How do you grip a helical surface where acidic side chains sit right beside greasy ones? Covering the greasy ones pays, but a carboxylate that loses its water needs another partner. That is the problem posed by our target, a putative quinol monooxygenase from Piscirickettsia.

Here is the target: MGNTKNIDNNYCAVAPYFKIHSGKIDEFKGVCQGLVEKVKSEPNCLYYAFSFHDDEVHCREAFADAAAFLYHLDNVAELLDQALTIADLVKIEVHATVETIEELRPVLAKFHPKYFTFEGGILR

And here is our starting binder, a nanobody of 116 residues: EVQLVESGGGLVQAGGSLGLSCSASGLDDSPFFMGWYRQAPGKQREFVARIIIFGSTNYADTVKGRFTISRDNAKNTVYLQMNSLKPEDTAVYYCSSKLLGGDEYWGQGTLVTVSS

Predicted complex (target, then binder):
Amino acid sequence: MGNTKNIDNNYCAVAPYFKIHSGKIDEFKGVCQGLVEKVKSEPNCLYYAFSFHDDEVHCREAFADAAAFLYHLDNVAELLDQALTIADLVKIEVHATVETIEELRPVLAKFHPKYFTFEGGILR
Amino acid sequence: EVQLVESGGGLVQAGGSLGLSCSASGLDDSPFFMGWYRQAPGKQREFVARIIIFGSTNYADTVKGRFTISRDNAKNTVYLQMNSLKPEDTAVYYCSSKLLGGDEYWGQGTLVTVSS
């Protein structure tokens, strides 16, 4: 265990960015706690963390493959809907290999994500 | 104007099957959630099933294994296949669709009557 891997192949990282509605920061933090709790049951979610700067928030998410990300979307669909009643989704970034991006592109088209192609890296 | 139109309701014998459909018009995009609810006389509307735009489904415990929800995103249409029907499934069935973090729309409902 504790193996170092090249960051390539199936690995995908997703970063949604939110702007929280006025007066809703504590409520949004509560939704984030629920999201983290849900994600504990996702065996192929490799990283999942919310970071705050006042009313600006992003989540850094990483998944073993595109299927793990789609499973995640189903697992958290209702909480994500709740989050978007009290925050705006400003943008989504997807970071992956070309092959994984092309697998996700038709699924994510409606969200207009910015795609970033991996040009190397390591995962410990 | 957004309109949801259910069809396929009717009278069916217990143990039988019935398929419902619902077409959404007036939406620019496919809704993130599409689903079915039902309301029996004198009761509150209750959840039956929902399907998200990526195809994943969720069912009420009372219908799991008997009902199947599906959707055609190109037609903005959601379907409910109801098998092994019981008299307690008698209700008006309502189609719903919802934009992520946004508005929810409802149909007028279609009556399903299950006789013993």
């Amino acid at each position: 265990m504790g193996n170092t891997k090249n960051i390539d192949n199936n690995y995908c990282a997703v970063a949604p960015y939110f702007k929280i509605h006025s007066g809703k920061i504590d409520e949004f933090k509560g939704v984030c706690q629920g999201l983290v709790e849900k994600v504990k049951s996702e065996p192929n979610c490799l990283y999942y963390a919310f970071s705050f700067h006042d009313d600006e928030v992003h989540c850094r998410e990483a998944f073993a493959d595109a299927a793990a990300f789609l499973y995640h979307l189903d697992n958290v669909a209702e909480l994500l809907d709740q989050a978007l009643t009290i925050a705006d989704l400003v943008k989504i970034e997807v970071h992956a290999t070309v092959e994984t991006i092309e697998e996700l592109r038709p699924v994510l088209a409606k969200f207009h994500p910015k795609y970033f192609t991996f040009e190397g890296g390591i995962l410990r | 104007e957004v309109q949801l139109v259910e069809s396929g309701g009717g009278l069916v014998q217990a143990g039988g099957s019935l398929g419902l459909s619902c077409s959404a018009s007036g939406l620019d995009d496919s809704p993130f959630f599409m689903g079915w609810y039902r309301q029996a006389p004198g009761k509150q509307r209750e959840f039956v099933a929902r399907i998200i735009i990526f195809g994943s489904t969720n069912y009420a415990d009372t219908v799991k294994g008997r009902f199947t929800i599906s959707r055609d995103n190109a037609k903005n249409t959601v379907y409910l296949q109801m098998n092994s029907l019981k008299p307690e499934d008698t209700a008006v069935y309502y189609c719903s669709s919802k934009l992520l973090g946004g508005d929810e729309y409802w149909g007028q409902g279609t009556l399903v009557t299950v006789s013993s």

Every structure and binding outcome we discuss is computed, and none is measured. Numbering runs sequentially along each chain, without an antibody scheme.

At the start, the binder's CDR1 loop reaches the target's Lys110 and Phe111, along with Ala77, Glu78 and Asp81. CDR2 gathers around target Asp74, and CDR3 around target Asp81. A script chooses the replacements, and each candidate is built on, and compared with, the best design so far, which I call the reference.

## Candidate 1: position 53

With leucine in place of Ile53, the binder's predicted hold on the target is far firmer than the reference's. In CDR2, the isoleucine rests against target Lys110, whereas the leucine makes a backbone hydrogen bond to target Asp74. Binder Phe32 also settles against target Leu73 and Ala77, although binder Arg50 loses its salt bridge to Asp74. Moving the side-chain branch away from the backbone may let the loops seat better. We carry Leu53 forward.

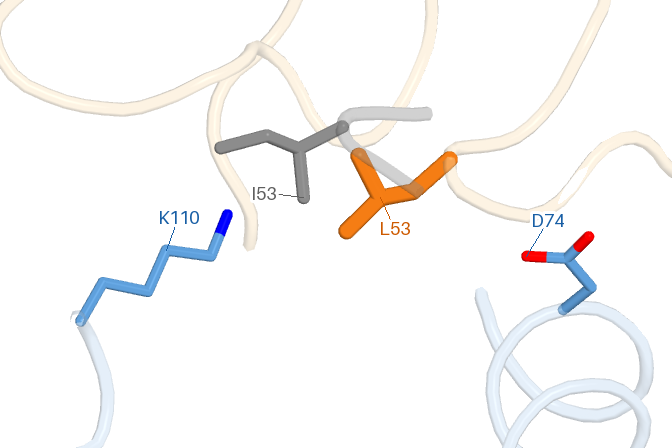
Leucine in place of Ile53, with the old side chain gray, the new one orange, and target Asp74 and Lys110 blue. Dashes in these pictures mark polar contacts in a single prediction; some don't hold up in repeat predictions, and the text doesn't count them.

## Candidate 2: positions 53 and 102

As long as it carries lysine in place of Leu53 and arginine in place of Gly102, the binder is expected to underperform the reference badly. Leu53 has its backbone bond to target Asp74, while Gly102, in CDR3, only grazes target Asp81. The candidate has no reliable modelled position, so we cannot blame either new charge alone.

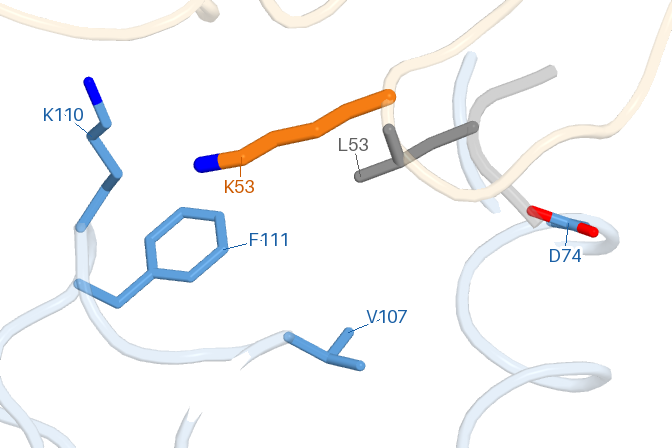
Lysine in place of Leu53, with target Asp74, Val107, Lys110 and Phe111.

## Candidate 3: positions 56 and 100

If tested, aspartate in place of Ser56 with valine in place of Leu100 is predicted to come out far behind the reference. Ser56, in CDR2, hydrogen-bonds to target Asp74, and Leu100, in CDR3, lies against target Leu80, Asp81, Leu84 and Phe111. No dependable structure emerges. Repulsion between acids and valine's shorter reach are both plausible causes.

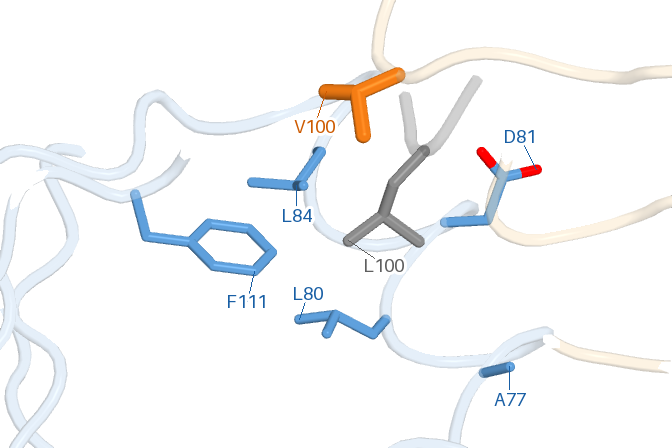
Valine in place of Leu100, overlaid on the reference pose, with target Leu80, Asp81, Leu84 and Phe111.

## Candidate 4: position 52

With lysine in place of Ile52, the design looks, as modelled, like a better binder than the reference. This CDR2 lysine keeps the isoleucine's contact with target Asp74 and Ala77, and adds a hydrogen bond to the Asp74 backbone and a salt bridge to target Glu78. Its carbon chain apparently does the packing while its charged tip answers the acid. Lys52 joins the reference.

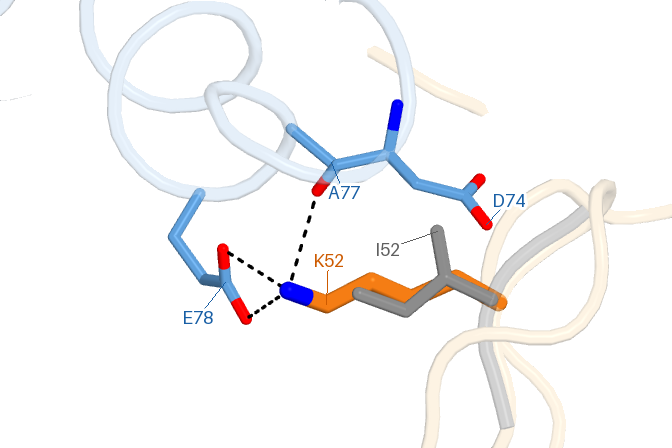
Lysine in place of Ile52, with target Asp74, Ala77 and Glu78.

## Candidate 5: position 100

Judged against the reference, asparagine in place of Leu100 gives a much looser predicted hold. The leucine covers target Leu80, Asp81 and Leu84, and without it the binder cannot be placed with confidence. Asparagine is similar in size but polar, so it probably makes a poor neighbour for those leucines.

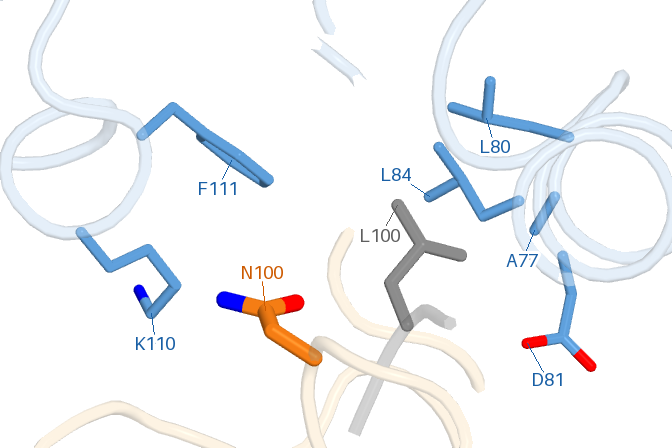
Asparagine in place of Leu100, overlaid on the reference pose, with target Leu80, Asp81 and Leu84.

## Candidate 6: position 30

With alanine in place of Ser30, the binder is expected to track the reference closely. In CDR1, the serine only brushes target Lys110, and the alanine makes a backbone hydrogen bond to it. The hydroxyl seems dispensable, but removing it brings no clear gain, so Ser30 stays.

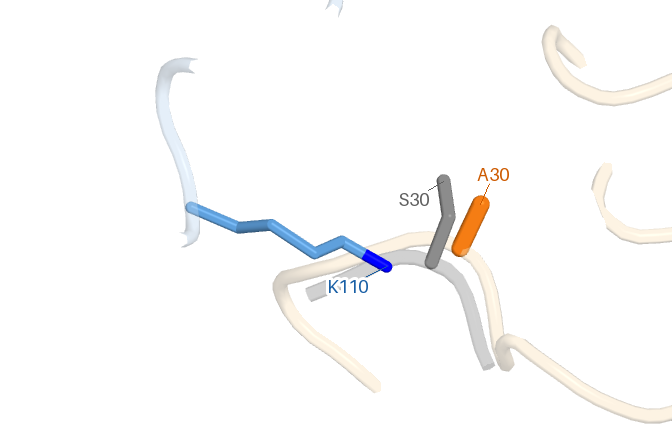
Alanine in place of Ser30, with target Lys110.

## Candidate 7: position 50

Leucine in place of Arg50 is predicted to come out far behind the reference. This CDR2 arginine forms a salt bridge with target Glu78, which leucine cannot do. The new arrangement is uncertain, but losing that charge pairing is a reasonable explanation.

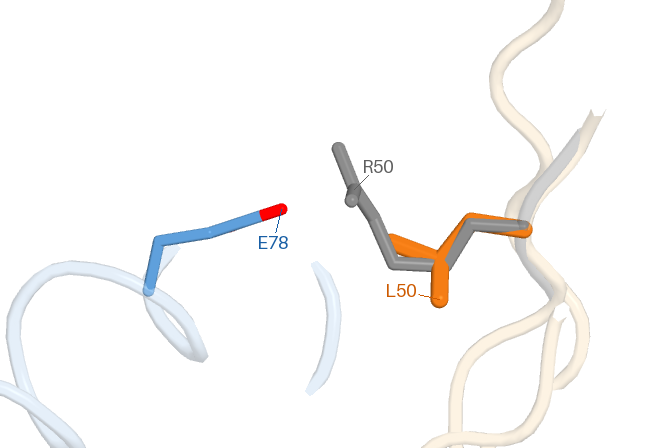
Leucine in place of Arg50, overlaid on the reference pose, with target Glu78.

## Candidate 8: position 32

Arginine in place of Phe32 looks, by prediction, to make a much worse binder than the reference. From CDR1, the ring touches target Leu73, Asp74, Ala77 and Phe111. We get no trustworthy structure with arginine, whose charge is presumably costly to bury in this largely nonpolar patch.

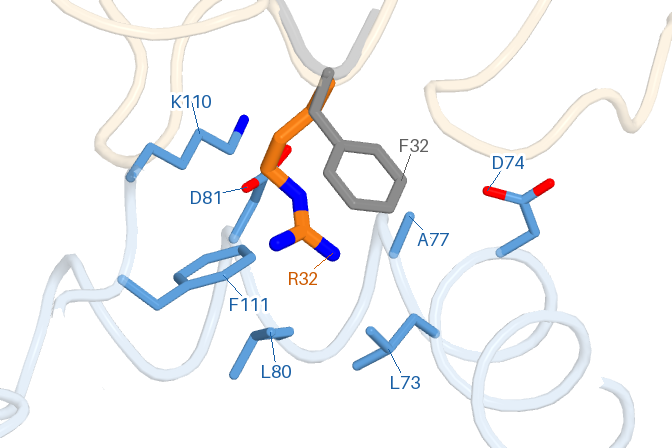
Arginine in place of Phe32, with target Leu73, Asp74, Ala77 and Phe111.

## Candidate 9: position 32

With isoleucine in place of Phe32, the computed hold is far looser than the reference's. The ring that spans target Leu73, Asp74, Ala77 and Phe111 is gone, and the binder finds no convincing seat. Isoleucine is greasy too, which suggests that size and shape also matter here.

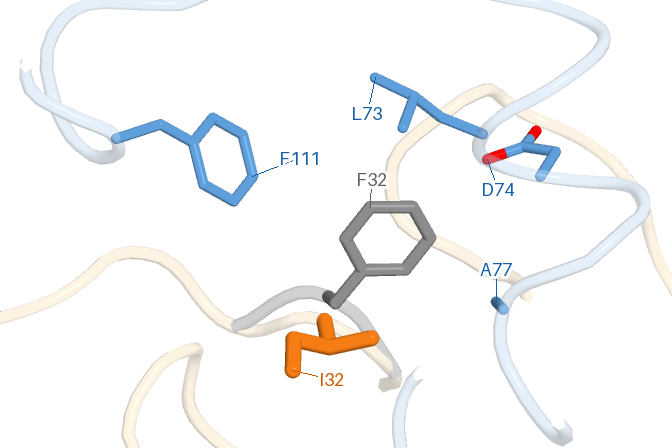
Isoleucine in place of Phe32, overlaid on the reference pose, with target Leu73, Asp74, Ala77 and Phe111.

## Candidate 10: positions 56 and 58

As long as it carries leucine in place of Ser56 and aspartate in place of Asn58, the binder is predicted to outbind the reference. Leu56 gives up the serine's side-chain hydrogen bond to target Asp74, keeps the backbone bond, and extends its packing to target Tyr71 and Asn75. Further along CDR2, Asn58 skims target Glu78, while Asp58 has no lasting contact. The wider packing is a tempting explanation, but the replacements arrive together and we cannot divide the credit. Both go forward.

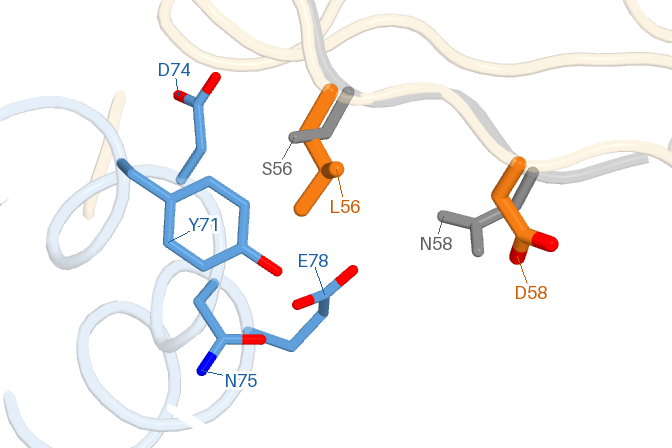
Leucine in place of Ser56 and aspartate in place of Asn58, with target Tyr71, Asp74, Asn75 and Glu78.

## Candidate 11: position 54

If tested, alanine in place of Phe54 is expected to finish far behind the reference. This CDR2 ring lies against target Leu70, Leu73, Asp74 and Val107. Alanine keeps the backbone bond to Asp74 but no longer reaches Leu73 or Val107. Other losses include the salt bridge from binder Arg50 to target Glu78, so the ring may also help position the rest of the binder.

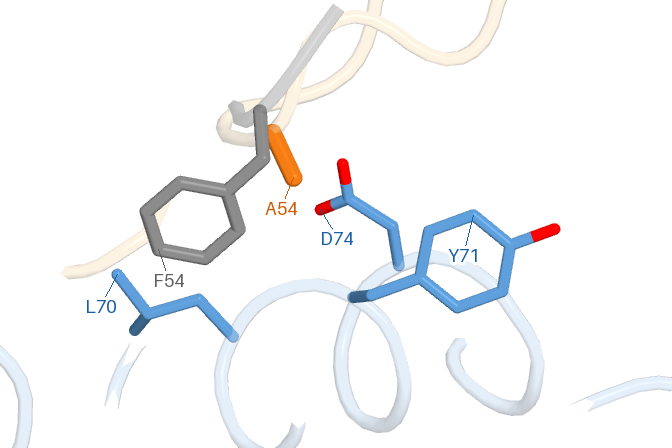
Alanine in place of Phe54, with the reference binder overlaid on the new pose, beside target Leu70, Tyr71 and Asp74.

## Candidate 12: position 99

With isoleucine in place of Leu99, the modelled binder looks neither better nor worse than the reference. Either CDR3 residue makes only glancing contact with target Asp81, which probably explains the indifference. We keep Leu99.

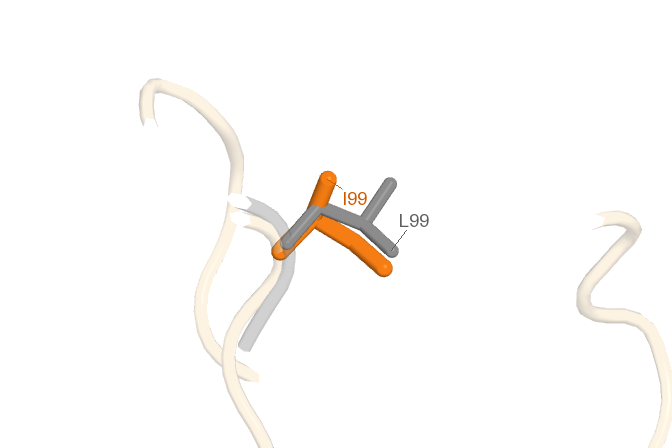
Isoleucine in place of Leu99, with no target residue close enough to draw.

## Candidate 13: position 32

Judged against the reference, which now includes Leu56 and Asp58, isoleucine in place of Phe32 gives a looser predicted hold. This time we can see where it goes: it touches target Asp81, abandoning the ring's contacts with Leu73, Asp74, Ala77 and Phe111. Binder Phe33 also loses Asp81. A compact, branched side chain apparently cannot stand in for the flat ring.

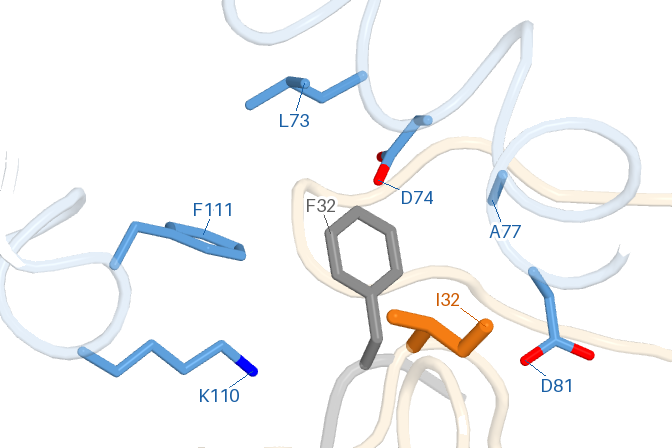
Isoleucine in place of Phe32, with target Leu73, Asp74, Ala77, Asp81 and Phe111.

## Candidate 14: positions 32 and 53

With leucine in place of Phe32 and phenylalanine in place of Leu53, the binder is expected to fall far short of the reference. The swap involves both the ring against target Leu73 and Phe111 and a residue with a backbone bond to target Asp74. The resulting placement is unreliable, so contacts cannot tell us which change does the damage.

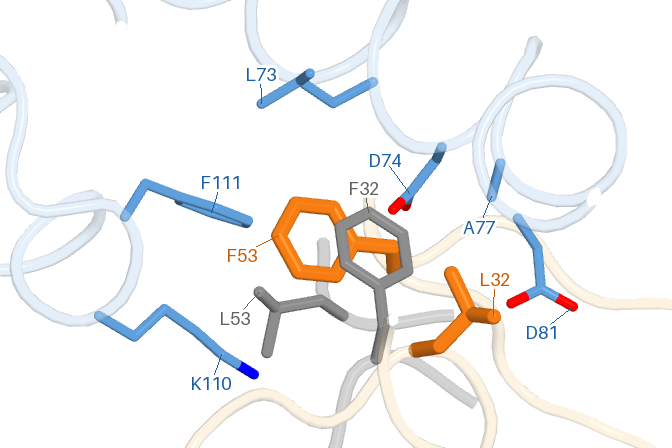
Leucine in place of Phe32 and phenylalanine in place of Leu53, overlaid on the reference pose, with target Leu73, Asp74, Ala77 and Phe111.

## Candidate 15: position 33

Leucine in place of Phe33 is predicted to come out far behind the reference. This CDR1 ring stretches across target Ala77, Glu78 and Asp81, while leucine reaches only Glu78. Next door, binder Phe32 slips off target Leu73 and Asp74, suggesting that the neighbouring rings seat together.

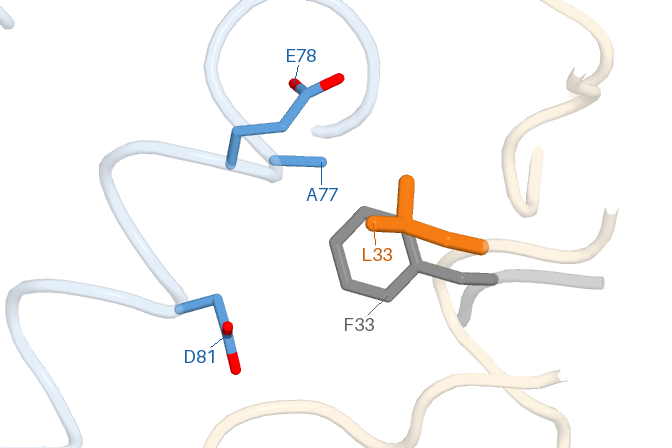
Leucine in place of Phe33, with target Ala77, Glu78 and Asp81.

## Candidate 16: positions 50 and 101

With lysine in place of Arg50 and serine in place of Gly101, the design looks like a much worse binder than the reference in the prediction. Arg50 pairs with target Glu78, and Gly101, in CDR3, makes a backbone hydrogen bond to target Asp81. Lysine may lack arginine's geometry, or serine may strain the loop. Without a credible structure or separate tests, both remain guesses.

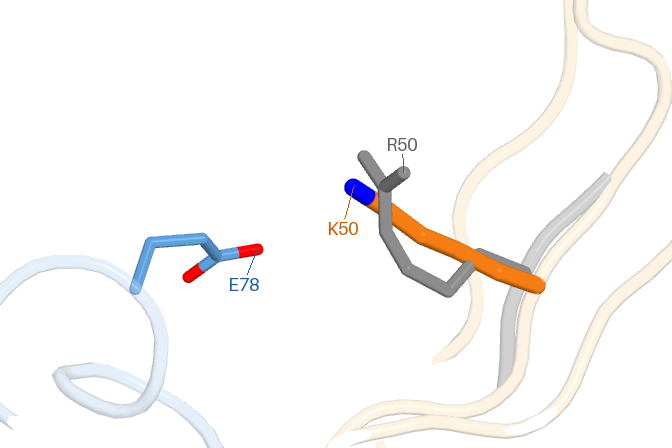
Lysine in place of Arg50, overlaid on the reference pose, with target Glu78.

## Candidate 17: positions 31 and 55

Alanine in place of Pro31, with asparagine in place of Gly55, leaves the computed hold far looser than the reference's. In CDR1, the proline hardly meets target Lys110, while the alanine rests on target Phe111. In CDR2, position 55 keeps its backbone bond to target Asp74. Yet binder Phe32 loses target Leu73, Asp74 and Ala77. Proline and glycine both shape loops, so either replacement could be displacing that ring.

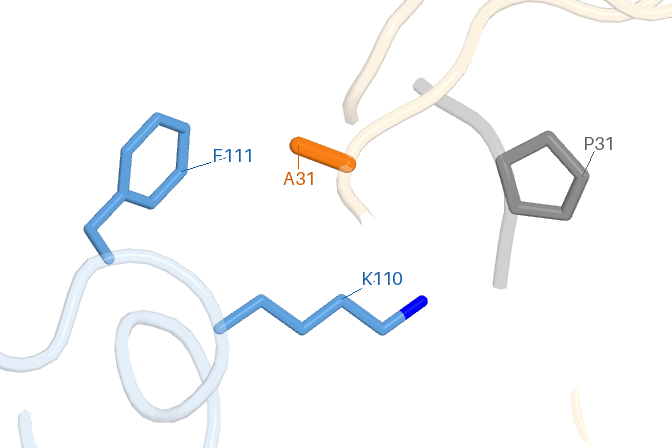
Alanine in place of Pro31, with the reference binder overlaid on the new pose, beside target Lys110 and Phe111.

## Candidate 18: positions 33 and 56

As long as it carries isoleucine in place of Phe33 and threonine in place of Leu56, the binder is predicted to underperform the reference. It docks differently. Position 33 moves from target Ala77, Glu78 and Asp81 to Leu84. Position 56 leaves target Tyr71, Asp74 and Asn75 for Glu78 and Asp81, hydrogen-bonding to the latter. The new contacts apparently do not repay those lost, and neither replacement can be singled out.

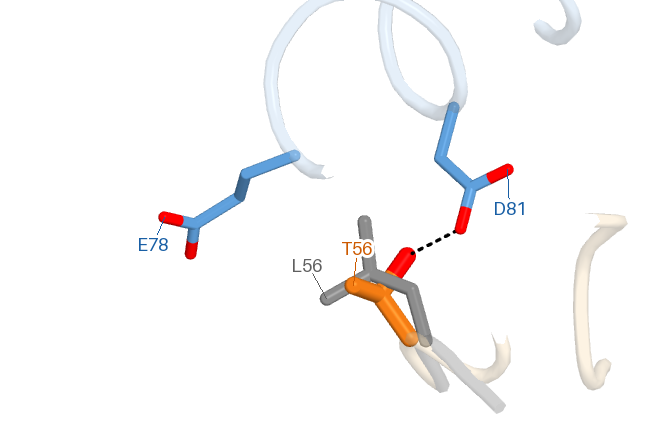
Threonine in place of Leu56, with the reference binder overlaid on the new pose, beside target Glu78 and Asp81.

## Candidate 19: position 32

If tested alone, leucine in place of Phe32 is expected to come out far behind the reference. It keeps target Ala77 and picks up Asp81, but loses Leu73, Asp74 and Phe111, while binder Phe33 loses Asp81. Like isoleucine, it seems unable to cover the ring's footprint.

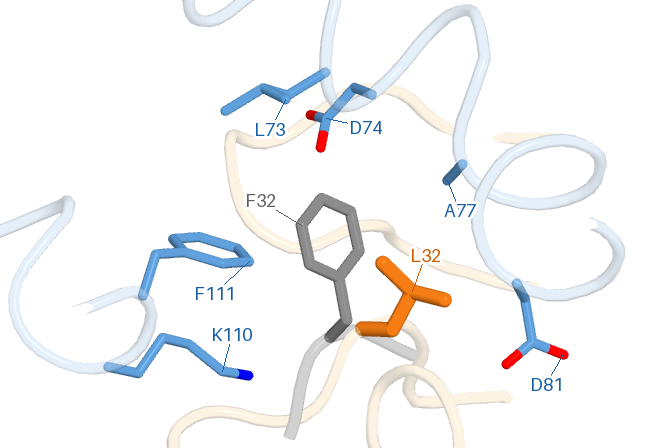
Leucine in place of Phe32, with target Leu73, Asp74, Ala77, Asp81 and Phe111.

## What this target wants

The best design is candidate 10, predicted to bind far better than our starting nanobody. It carries lysine in place of Ile52, leucine in place of both Ile53 and Ser56, and aspartate in place of Asn58.

Here is its sequence: EVQLVESGGGLVQAGGSLGLSCSASGLDDSPFFMGWYRQAPGKQREFVARIKLFGLTDYADTVKGRFTISRDNAKNTVYLQMNSLKPEDTAVYYCSSKLLGGDEYWGQGTLVTVSS

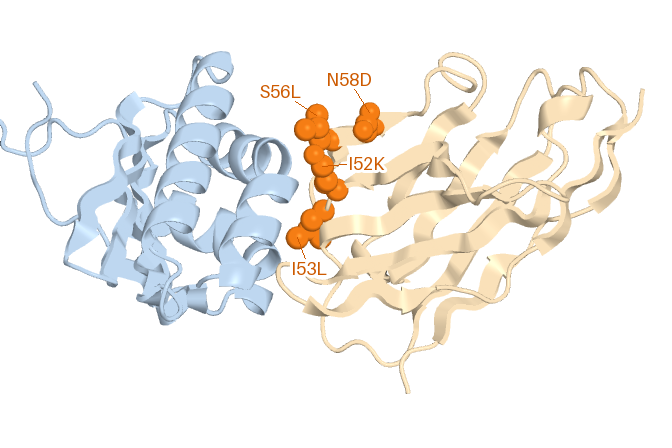
The whole final complex, with the target pale blue, the binder pale orange, and side chains that differ from the start as orange spheres.

The predictions favor broad rings at the heart of the binder's interface: Phe32 against target Leu73, Ala77 and Phe111, Phe33 across target Ala77, Glu78 and Asp81, and Phe54 against target Leu70, Leu73 and Val107. They also favor leucine at binder position 100, beside target Leu80 and Leu84.

For the acids, they favor positive partners and backbone hydrogen bonds. Binder Arg50 and Lys52 pair with target Glu78. Binder Lys98, never varied, pairs with target Asp81, which also takes a backbone bond from binder Gly101. Binder residues 53 to 56 make backbone bonds to target Asp74, with leucine preferred at 53 and, in company with Asp58, at 56.

Binder positions 30 and 99 tolerate the conservative changes tried. Elsewhere, the predictions advise against trading the rings for smaller side chains, putting arginine at 32 or asparagine at 100, removing Arg50, and replacing Pro31 and Gly55 together. What they favor is a binder that covers the greasy patches fully and gives the acids it covers a partner.